# Substitutions in a minibinder against a Paenibacillus peptidase A2 domain-containing protein

The target is a peptidase A2 domain-containing protein from Paenibacillus, or possibly one domain of it.

Target sequence: MKIAYDGQLLTTDISVCYQGRTLQIKDIIIDTGSSRTVFSPDVLEEIGVTYENGDPVYEAYGVGGTVPFYTKVMDQIEIDALRIENVEIDVGILPKSHKGLLGLDILKTYGFTVDMEKLELRRPSATTSPT

Starting minibinder: SHIRPNNGFAGKRMAATALVKHAAKRGPEKAHLYLKAVADVALDAARKGEPAEKVIDFLLEVLPYYSKEDQRLILELIKAIDQGNPNPKYEIKN

Predicted starting complex, target first:
């Protein structure tokens, strides 16, 4: 799939589905420095994602300080042709009003390749050409 | 960089407070979406033996971000915790 370079960050669009509602979220940061995939609470509220009793709440320490979030299970995440069902993600406050981070929990697990020359995010297939 | 969850009361308090403050920038109606998290964090801490004064400090910290109606619930939680009752009855609707 095509990805974007805005002069500082690599970004892609991700569709999320929660309880029968679907949202395409634009300008998700492709972040190999994040172990977790994170979406902004402001964005996910558009499809009815909110804190519910018993949802895990925590903060995590990183290089730039602490990040407050809670955890939800999405019914589906779609990244190009990949559809992941019943996927755990974090809902967390991101700097500069960023909408989300696509982290190693997805990028590594599903074997994504970032092609910097073609600006593409690809998955291996049985017939994937190495060019 | 390491990411380590802080699942103790101090970490959960900071996370819930930050979520409330962020939501409250769009008004107390949005802060309401996290009132269940405030209650969960406070009551779980009280049940696990956190000193009442620390749990009450958390509830007082988030209080200003809420509507008058939600403040009444938070004050009821404070009263229950101060009286040594970590299992008050309450209802929160989104």
């Amino acid at each position: 799939m095509k990805i974007a370079y805005d002069g500082q960050l690599l970004t892609t669009d991700i569709s999320v589905c929660y309880q029968g509602r679907t949202l395409q979220i634009k300008d998700i940061i492709i972040d190999t420095g994040s172990s977790r995939t994170v979406f902004s609470p402001d964005v996910l509220e558009e499809i009815g994602v909110t804190y519910e009793n018993g949802d895990p709440v925590y903060e995590a320490y990183g290089v730039g300080g602490t990040v407050p979030f809670y955890t939800k299970v999405m019914d589906q995440i779609e990244i190009d042709a990949l559809r992941i069902e019943n996927v755990e993600i974090d809902v967390g406050i991101l700097p500069k009003s960023h909408k989300g981070l696509l982290g190693l929990d997805i990028l590594k697990t599903y074997g994504f390749t970032v092609d910097m020359e073609k600006l593409e995010l690809r998955r291996p297939s049985a017939t994937t050409s190495p060019t | 960089s390491h990411i380590r969850p802080n699942n103790g009361f101090a970490g959960k308090r900071m996370a819930a407070t930050a979520l409330v403050k962020h939501a409250a920038k769009r008004g107390p109606e949005k802060a309401h979406l996290y009132l269940k998290a405030v209650a969960d964090v406070a009551l779980d801490a009280a049940r696990k033996g956190e000193p009442a004064e620390k749990v009450i400090d958390f509830l007082l910290e988030v209080l200003p971000y809420y509507s008058k109606e939600d403040q009444r619930l938070i004050l009821e939680l404070i009263k229950a915790i101060d009286q040594g009752n970590p299992n008050p009855k309450y209802e929160i609707k989104n």

All structures and binding effects here are computational predictions, and none was measured in an experiment.

## 1. Arg4Gln+Leu19Met+Ala37Ile

Is predicted binding preserved when the starting binder carries Arg4Gln+Leu19Met+Ala37Ile?

Result: No, it is reduced. In the binder's first helix, Met19 keeps leucine's contact with target Tyr70 but trades Ile93 for Phe69. In the second helix, Ile37 reaches target Val57 as well as Tyr51, while strand position 4 still only grazes the target. The larger side chain at 37 may fit poorly, though the contacts show no clear cause. The starting design is kept.

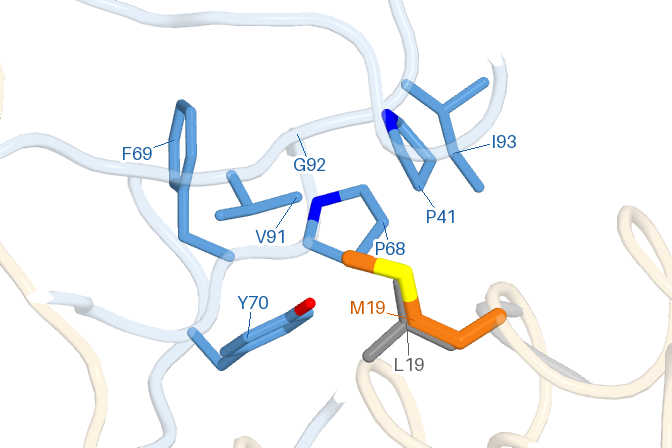
Leu19Met, with the old side chain in gray, the new one in orange, and target residues including Phe69, Tyr70 and Ile93 in blue. Throughout, dashed lines are the polar contacts of just the one model drawn; the discussion ignores those that don't recur across predictions.

## 2. Arg4Trp+His22Ser+Lys30Gly

If the binder carried Arg4Trp+His22Ser+Lys30Gly, would its predicted binding get stronger?

Result: No, it would weaken greatly, and no reliable complex emerges. In the starting design, binder His22 hydrogen-bonds to target Asp42 and rests against Ile93, and binder Lys30 forms a salt bridge with target Glu45. Serine and glycine probably cannot span those gaps, although the bulky Trp4 may share the blame. The mutant is dropped.

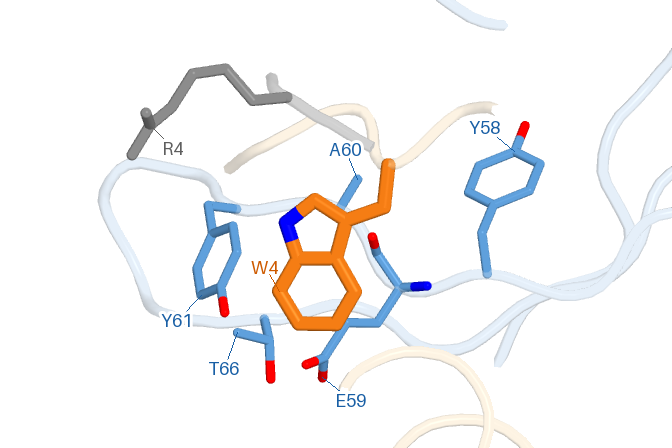
Arg4Trp, laid onto the earlier pose, near target Tyr58, Glu59 and Tyr61.

## 3. Ser1His+His2Ile

Is Ser1His+His2Ile expected to hold the target more firmly than the best design so far?

Result: No, about as firmly. These terminal loop positions previously had no stable partners. Now binder His1 hydrogen-bonds to the backbone of target Gly33, the Ile2 backbone bonds to target Ser35, and Ile3 pairs backbones with target Tyr61. The cost of ordering a loose chain end may cancel these gains. The starting design stays.

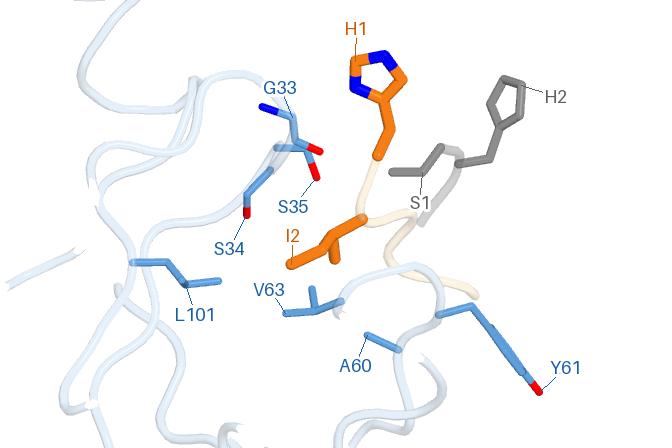
Ser1His+His2Ile near target Gly33, Ser35 and Tyr61, with the old binder laid onto the new pose.

## 4. Pro5Trp+Lys36Ile+Ala37Trp

What is the predicted effect of Pro5Trp+Lys36Ile+Ala37Trp on binding, in brief?

Result: Strongly negative, with no dependable placement of the binder. Isoleucine cannot reproduce the salt bridge from binder Lys36 to target Glu52. Tryptophans replace Ala37, which lies against target Tyr51, and Pro5, which skims the target strand around Glu59, so crowding is also plausible. None of the three is kept.

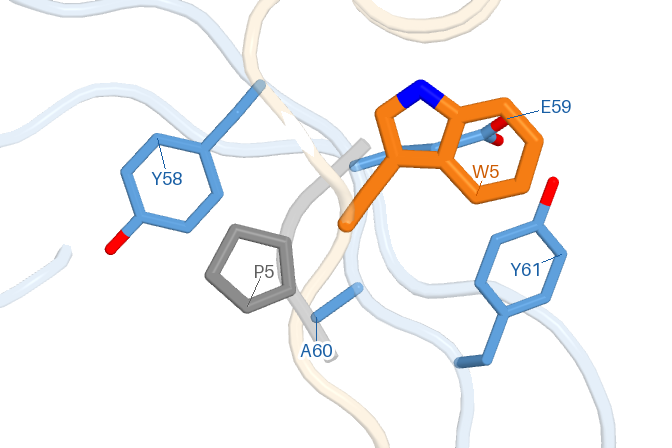
Pro5Trp, laid onto the earlier pose, beside target Tyr58 through Tyr61.

## 5. Leu19Asp+Lys30Tyr+Lys36Ser

Is modelled binding preserved in the Leu19Asp+Lys30Tyr+Lys36Ser mutant?

Result: No, it is reduced. Binder Leu19 nestles against target Tyr70 and Ile93, whereas Asp19 hardly meets them, probably because a carboxylate is costly to bury on a nonpolar surface. Replacing the lysines also removes salt bridges to target Glu45 and Glu52. The binder shifts, and its Ala15 and Ala18 leave target Pro68. The starting design remains ahead.

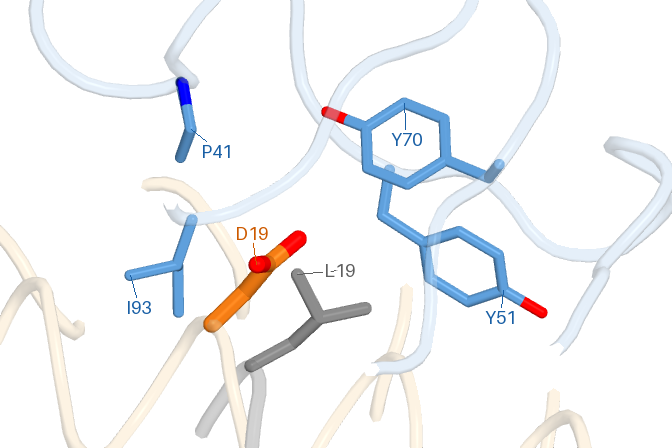
Leu19Asp among target Pro41, Tyr51, Tyr70 and Ile93.

## 6. Lys12Leu+Lys36Phe+Ala37Val

Would Lys12Leu+Lys36Phe+Ala37Val make computed binding stronger?

Result: No, it would weaken instead. Binder Leu12 settles onto target Val57, and Val37 extends from target Tyr51 to Glu52 and Asn53. However, Phe36 holds none of lysine's contacts, and binder Tyr34 loses target Tyr70. The added packing apparently cannot repay these losses, and the mutant is set aside.

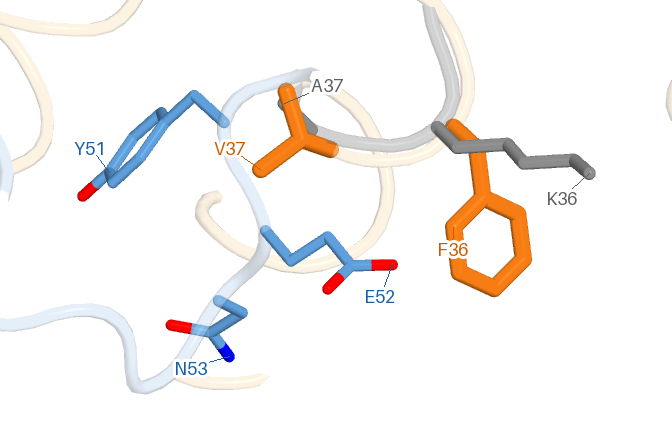
Lys36Phe+Ala37Val near target Tyr51, Glu52 and Asn53, with the old binder laid onto the new pose.

## 7. Ala18Gln+His22Trp

Does Ala18Gln+His22Trp give a firmer predicted hold than the best design so far?

Result: Yes, a firmer one. Both positions lie in the first helix. Gln18 stays against target Pro68, while Trp22 gives up histidine's hydrogen bond to target Asp42 and covers Pro41 along with Asp42 and Ile93. Burying more surface may outweigh the lost polar contacts, which include binder Arg26's salt bridge to target Asp42. Neither substitution can be credited alone, and both are carried forward.

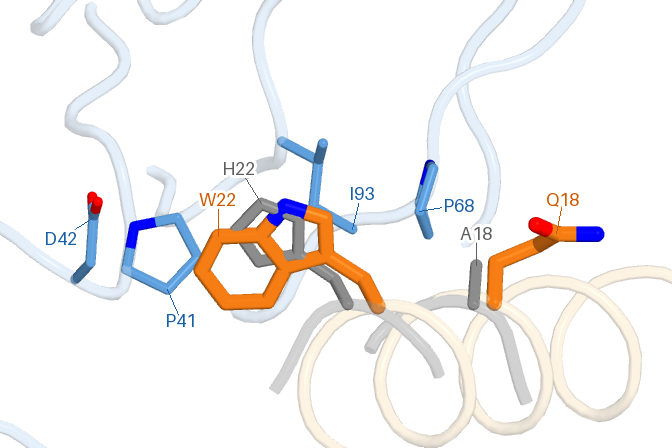
Ala18Gln+His22Trp against target Pro41, Asp42, Pro68 and Ile93.

## 8. His2Ser+Ala15Leu+Tyr66Phe

What is the computed effect of His2Ser+Ala15Leu+Tyr66Phe on binding?

Result: Positive. In the first helix, Ala15 touched target Tyr58, Glu59 and Pro68. With the binder repositioned, Leu15 sits among target Tyr51, Val57, Pro68, Phe69 and Tyr70, a hydrophobic patch suited to an aliphatic side chain. Ser2 gains a backbone hydrogen bond with target Tyr61, and binder Ile3 gains packing, while loop position 66 stays off the interface. Filling the patch is a plausible explanation, though it is not tested separately. All three substitutions join the best design so far.

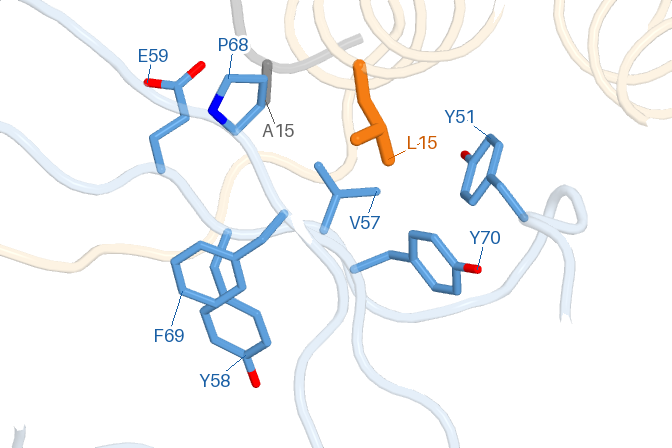
Ala15Leu among target Tyr51, Val57, Pro68, Phe69 and Tyr70.

## 9. Ile3Tyr+Arg4Tyr+Arg72Glu

Is predicted binding preserved with Ile3Tyr+Arg4Tyr+Arg72Glu?

Result: Yes, essentially preserved. Tyr3 retains isoleucine's contacts with target Arg36, Ala60 and Phe69, losing Tyr58. Tyr4 lacks arginine's hydrogen bond to target Tyr61 but still lies against that ring and pairs backbones with Glu59. Binder position 72 has no lasting partner. Backbone pairing may explain why the strand accepts these side chains, but they are not adopted.

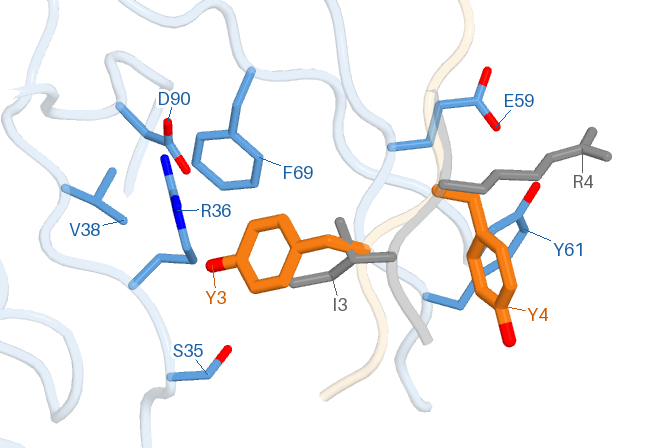
Ile3Tyr+Arg4Tyr near target Arg36, Glu59, Tyr61 and Phe69.

## 10. Tyr34Gly+Asp44Thr

If the second helix carried Tyr34Gly+Asp44Thr, would modelled binding get stronger?

Result: No, it would weaken. Binder Tyr34 hydrogen-bonds to target Glu45 and lies across Glu45, Thr50 and Tyr51. Glycine loses all of this and also tends to destabilize helices. A new hydrogen bond from Thr44 to target Asn53 and a salt bridge from binder Lys30 to target Glu45 seem insufficient compensation. The pair is discarded.

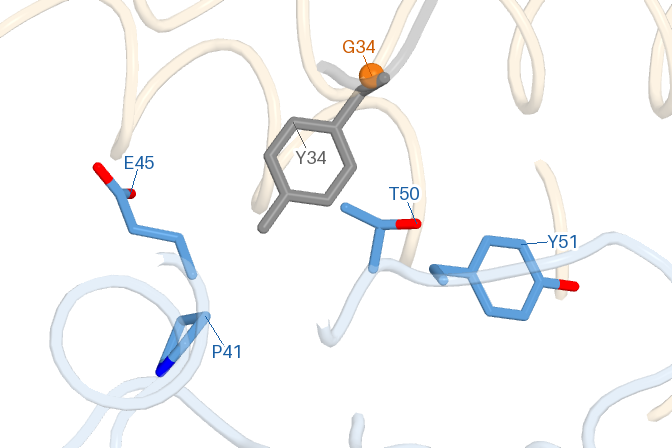
Tyr34Gly beside target Pro41, Glu45, Thr50 and Tyr51.

## 11. Arg4Met+Leu15Arg+Asp44Thr

Is Arg4Met+Leu15Arg+Asp44Thr predicted to bind more firmly than the best design so far?

Result: No, far less firmly, and the complex cannot be modelled with confidence. A likely reason is that Arg15 brings a charge into the hydrophobic patch that leucine occupied. Met4 also cannot make arginine's side-chain hydrogen bond to target Tyr61, so the damage may be shared. Nothing is carried forward.

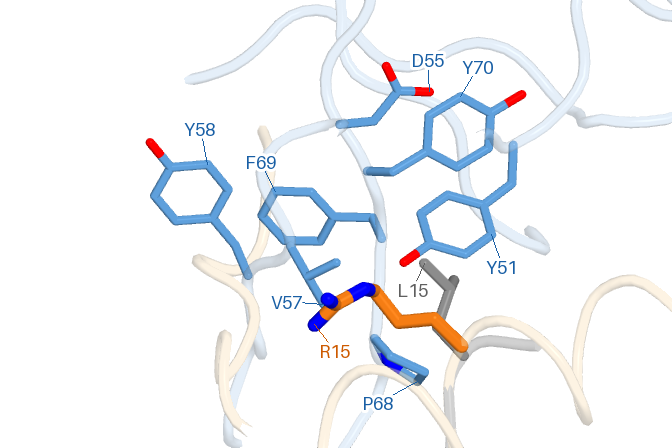
Leu15Arg, laid onto the earlier pose, among target Tyr51, Val57, Pro68 and Tyr70.

## 12. Ser2Ile+Leu15Val+Trp22His

What is the expected effect of Ser2Ile+Leu15Val+Trp22His on binding?

Result: Neutral. Val15 reaches the same target residues as leucine, and Ile2 keeps the backbone bond with target Tyr61. Trp22 now rests only on target Ile93, and histidine keeps that contact while restoring a hydrogen bond to Asp42. This suggests that a smaller aliphatic residue can serve at 15 and either ring at 22. The best design so far is unchanged.

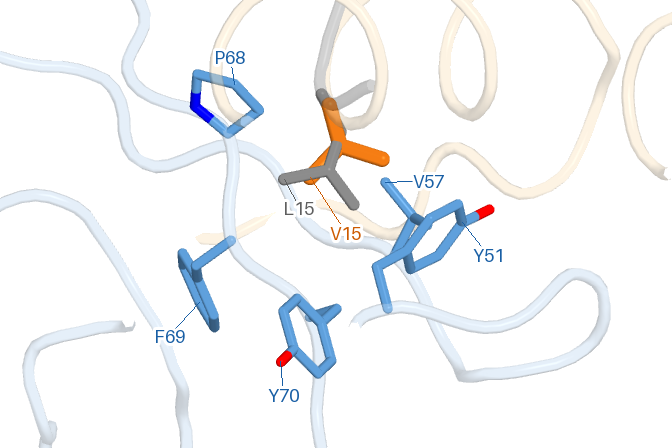
Leu15Val against target Tyr51, Val57, Pro68, Phe69 and Tyr70.

## 13. Leu15Trp+Asp40Asn

Does the Leu15Trp+Asp40Asn mutant preserve computed binding?

Result: No, it is sharply reduced. Trp15 loses target Tyr51 and stretches toward Gly92 and Ile93, while binder position 40 stays against target Asn53. The indole may be too large to sit as leucine does, although removing the charge at 40 could also matter. Leu15 and Asp40 are retained.

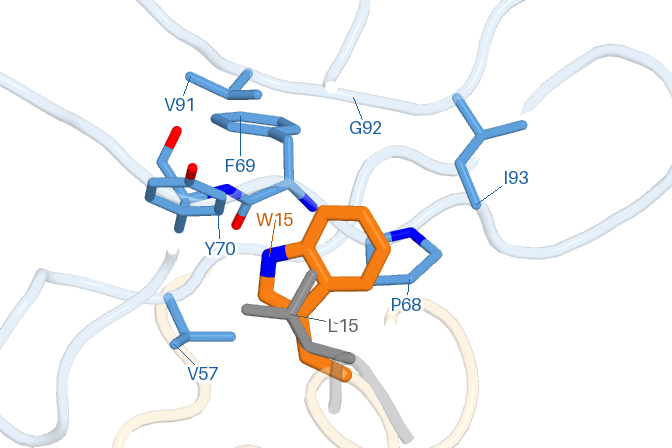
Leu15Trp near target Val57, Pro68, Tyr70, Gly92 and Ile93.

## 14. Arg26Lys+Leu33Tyr

Would predicted binding strengthen if the binder carried Arg26Lys+Leu33Tyr?

Result: No, it would weaken instead. In the first helix, Arg26 leans on target Asp42 and forms a salt bridge with Glu45, whereas Lys26 bridges only to Asp42. In the second, Tyr33 keeps leucine's contact with target Glu45 and adds a backbone hydrogen bond to Thr50. Arginine's broad charged group may serve the two acids better, but the substitutions are not tested apart. Neither is kept.

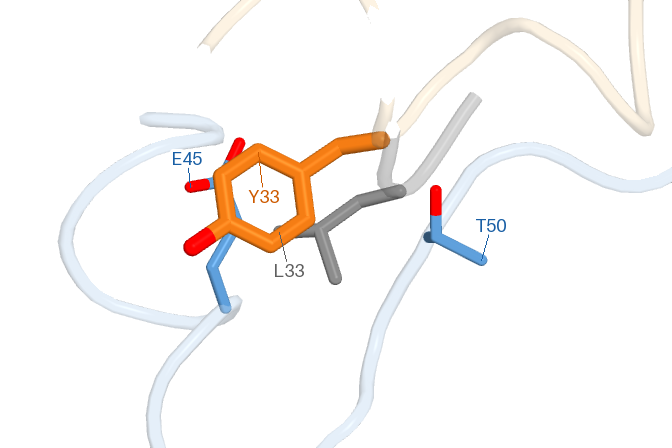
Leu33Tyr beside target Glu45 and Thr50.

## 15. Ser2Ile+Gln18Ala

Is the target expected to be held more firmly with Ser2Ile+Gln18Ala than by the best design so far?

Result: No, about as firmly. Ile2 adds packing against target Tyr61 to the existing backbone bond, while Ala18 only brushes target Pro68, where glutamine made fuller contact. The two changes may offset each other, or both may matter little. Ser2 and Gln18 stay.

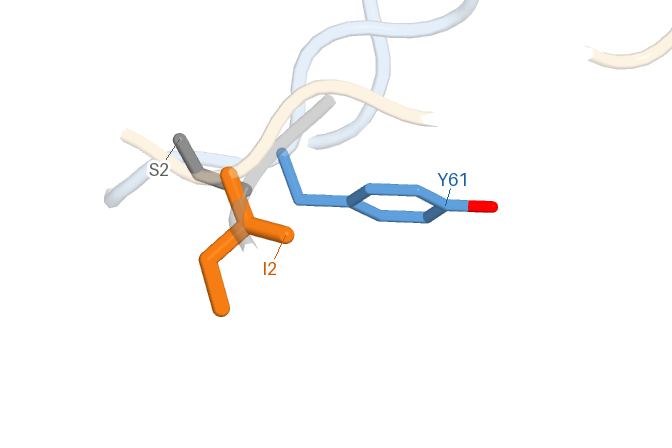
Ser2Ile next to target Tyr61.

## 16. Arg4Met+Gln18Tyr+Val41His

What effect does Arg4Met+Gln18Tyr+Val41His have on modelled binding?

Result: Negative. Met4 keeps the backbone pairing with target Glu59 but loses the hydrogen bond to Tyr61. Tyr18 reaches target Ile93 as well as Pro68, and His41, in the second helix, largely gives up valine's contact with target Asn53. Mutant 9 lost the same hydrogen bond without apparent harm, so that alone is an unlikely explanation. The mutant is dropped.

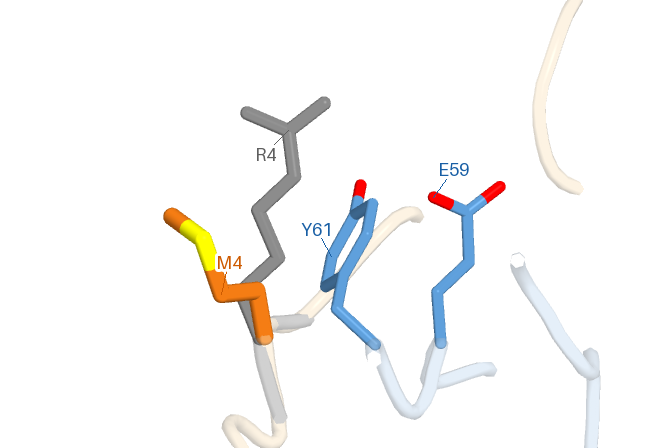
Arg4Met beside target Glu59 and Tyr61.

## 17. Arg4Leu+Asn7Ile

Is predicted binding preserved in the Arg4Leu+Asn7Ile mutant?

Result: No, it is reduced. Leu4 loses contact with target Glu59 and Tyr61, backbone pairing included. In the following loop, Ile7 cannot replace asparagine's hydrogen bond to the backbone of target Val57. Binder Ile3 also leaves target Ala60, suggesting that this segment partly peels away. Arg4 and Asn7 remain.

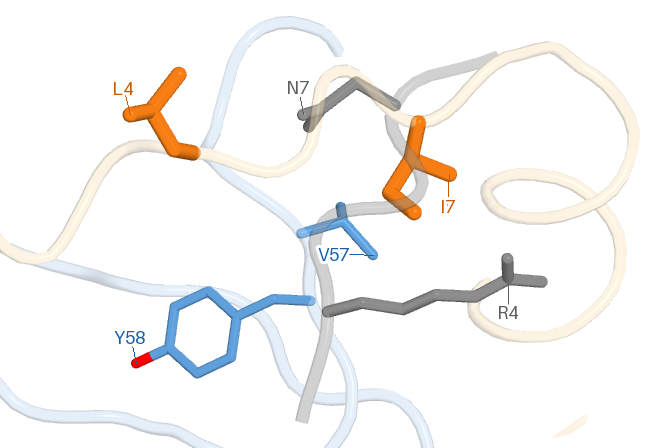
Arg4Leu+Asn7Ile near target Val57 and Tyr58, with the old binder laid onto the new pose.

## 18. Leu15Pro+Leu19Met+Ala37Tyr

If the binder carried Leu15Pro+Leu19Met+Ala37Tyr, would computed binding get stronger?

Result: No, it would weaken severely, leaving no trustworthy bound arrangement. In the best design so far, all three positions meet target Tyr51, and both leucines also touch target Tyr70. Proline probably distorts the first helix, and tyrosine may not fit in alanine's space. None of these substitutions is adopted.

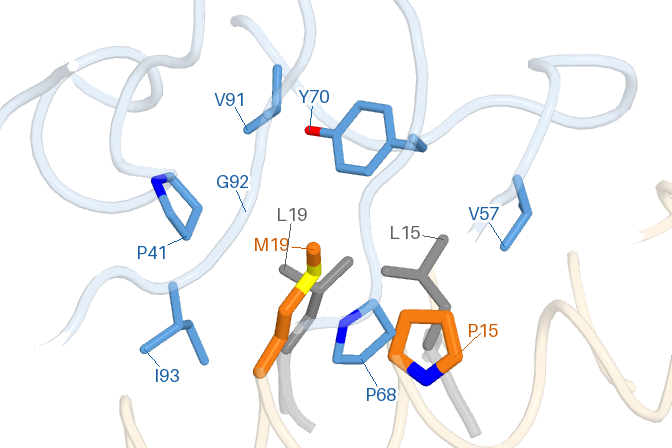
Leu15Pro+Leu19Met near target Pro41, Val57, Pro68 and Tyr70.

## 19. Asn6Tyr+Asp44Thr

Does Asn6Tyr+Asp44Thr give firmer predicted binding than the best design so far?

Result: No, it is about as firm. In the loop, Tyr6 keeps the backbone pairing with target Val57 and exchanges a hydrogen bond to Glu59 for wider packing across Val57, Tyr58 and Glu59. Thr44 hydrogen-bonds to target Asn53, which aspartate scarcely reached. Its apparent tolerance here suggests that the other substitutions caused the losses in mutants 10 and 11. The pair is not carried forward.

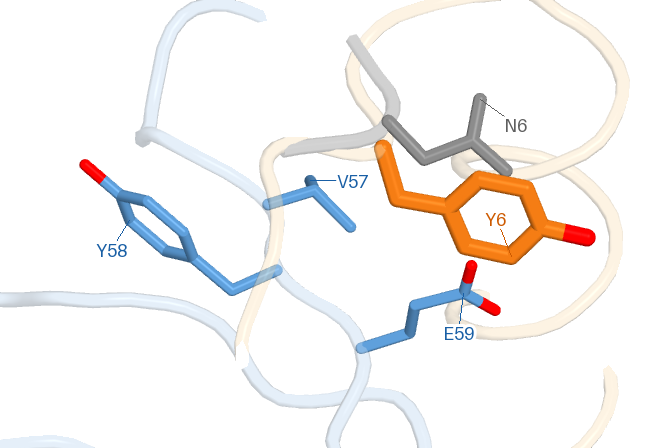
Asn6Tyr along target Val57, Tyr58 and Glu59.

## What this target wants from a binder

The best design overall is mutant 8, which carries His2Ser+Ala15Leu+Ala18Gln+His22Trp+Tyr66Phe and is predicted to bind far better than the starting design.

Final sequence: SSIRPNNGFAGKRMLATQLVKWAAKRGPEKAHLYLKAVADVALDAARKGEPAEKVIDFLLEVLPYFSKEDQRLILELIKAIDQGNPNPKYEIKN

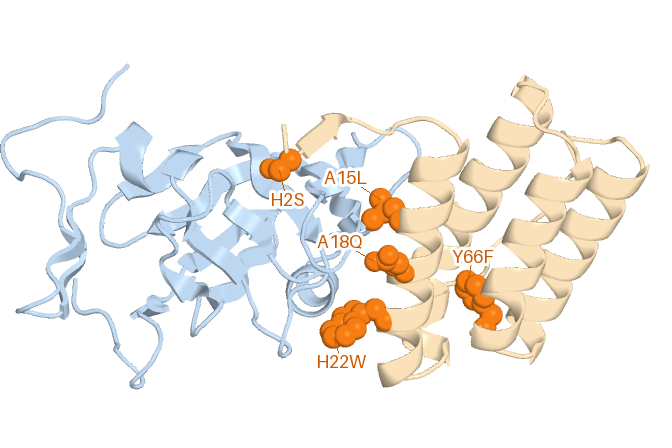
The whole final complex, with the target in pale blue, the binder in pale orange and side chains that differ from the start as orange spheres.

Every mutant combines substitutions, so preferences at single positions are inferences. At the center, the predictions favor medium-sized aliphatic side chains: leucine or valine at binder position 15, facing target Tyr51, Val57, Pro68, Phe69 and Tyr70, with binder Leu19 alongside. The second helix appears best with Tyr34 and a small Ala37 against target Tyr51.

Near target Asp42, Glu45 and Ile93, they favor tryptophan or histidine at binder position 22 and arginine at 26. Along the target strand from Val57 to Tyr61, they favor backbone pairing through binder positions 2, 4 and 6, supported by Asn7. Side chains at 2, 3 and 6 have some freedom, and arginine or tyrosine serves at 4.

The predictions argue against charge at binder positions 15 or 19, tryptophan or proline at 15, glycine at 34 and larger residues at 37. They also disfavor stripping away salt bridges to the target's acidic residues. Extra contacts at the edges often bring no predicted gain, so a close fit on the hydrophobic patch and intact backbone pairing appear to matter most.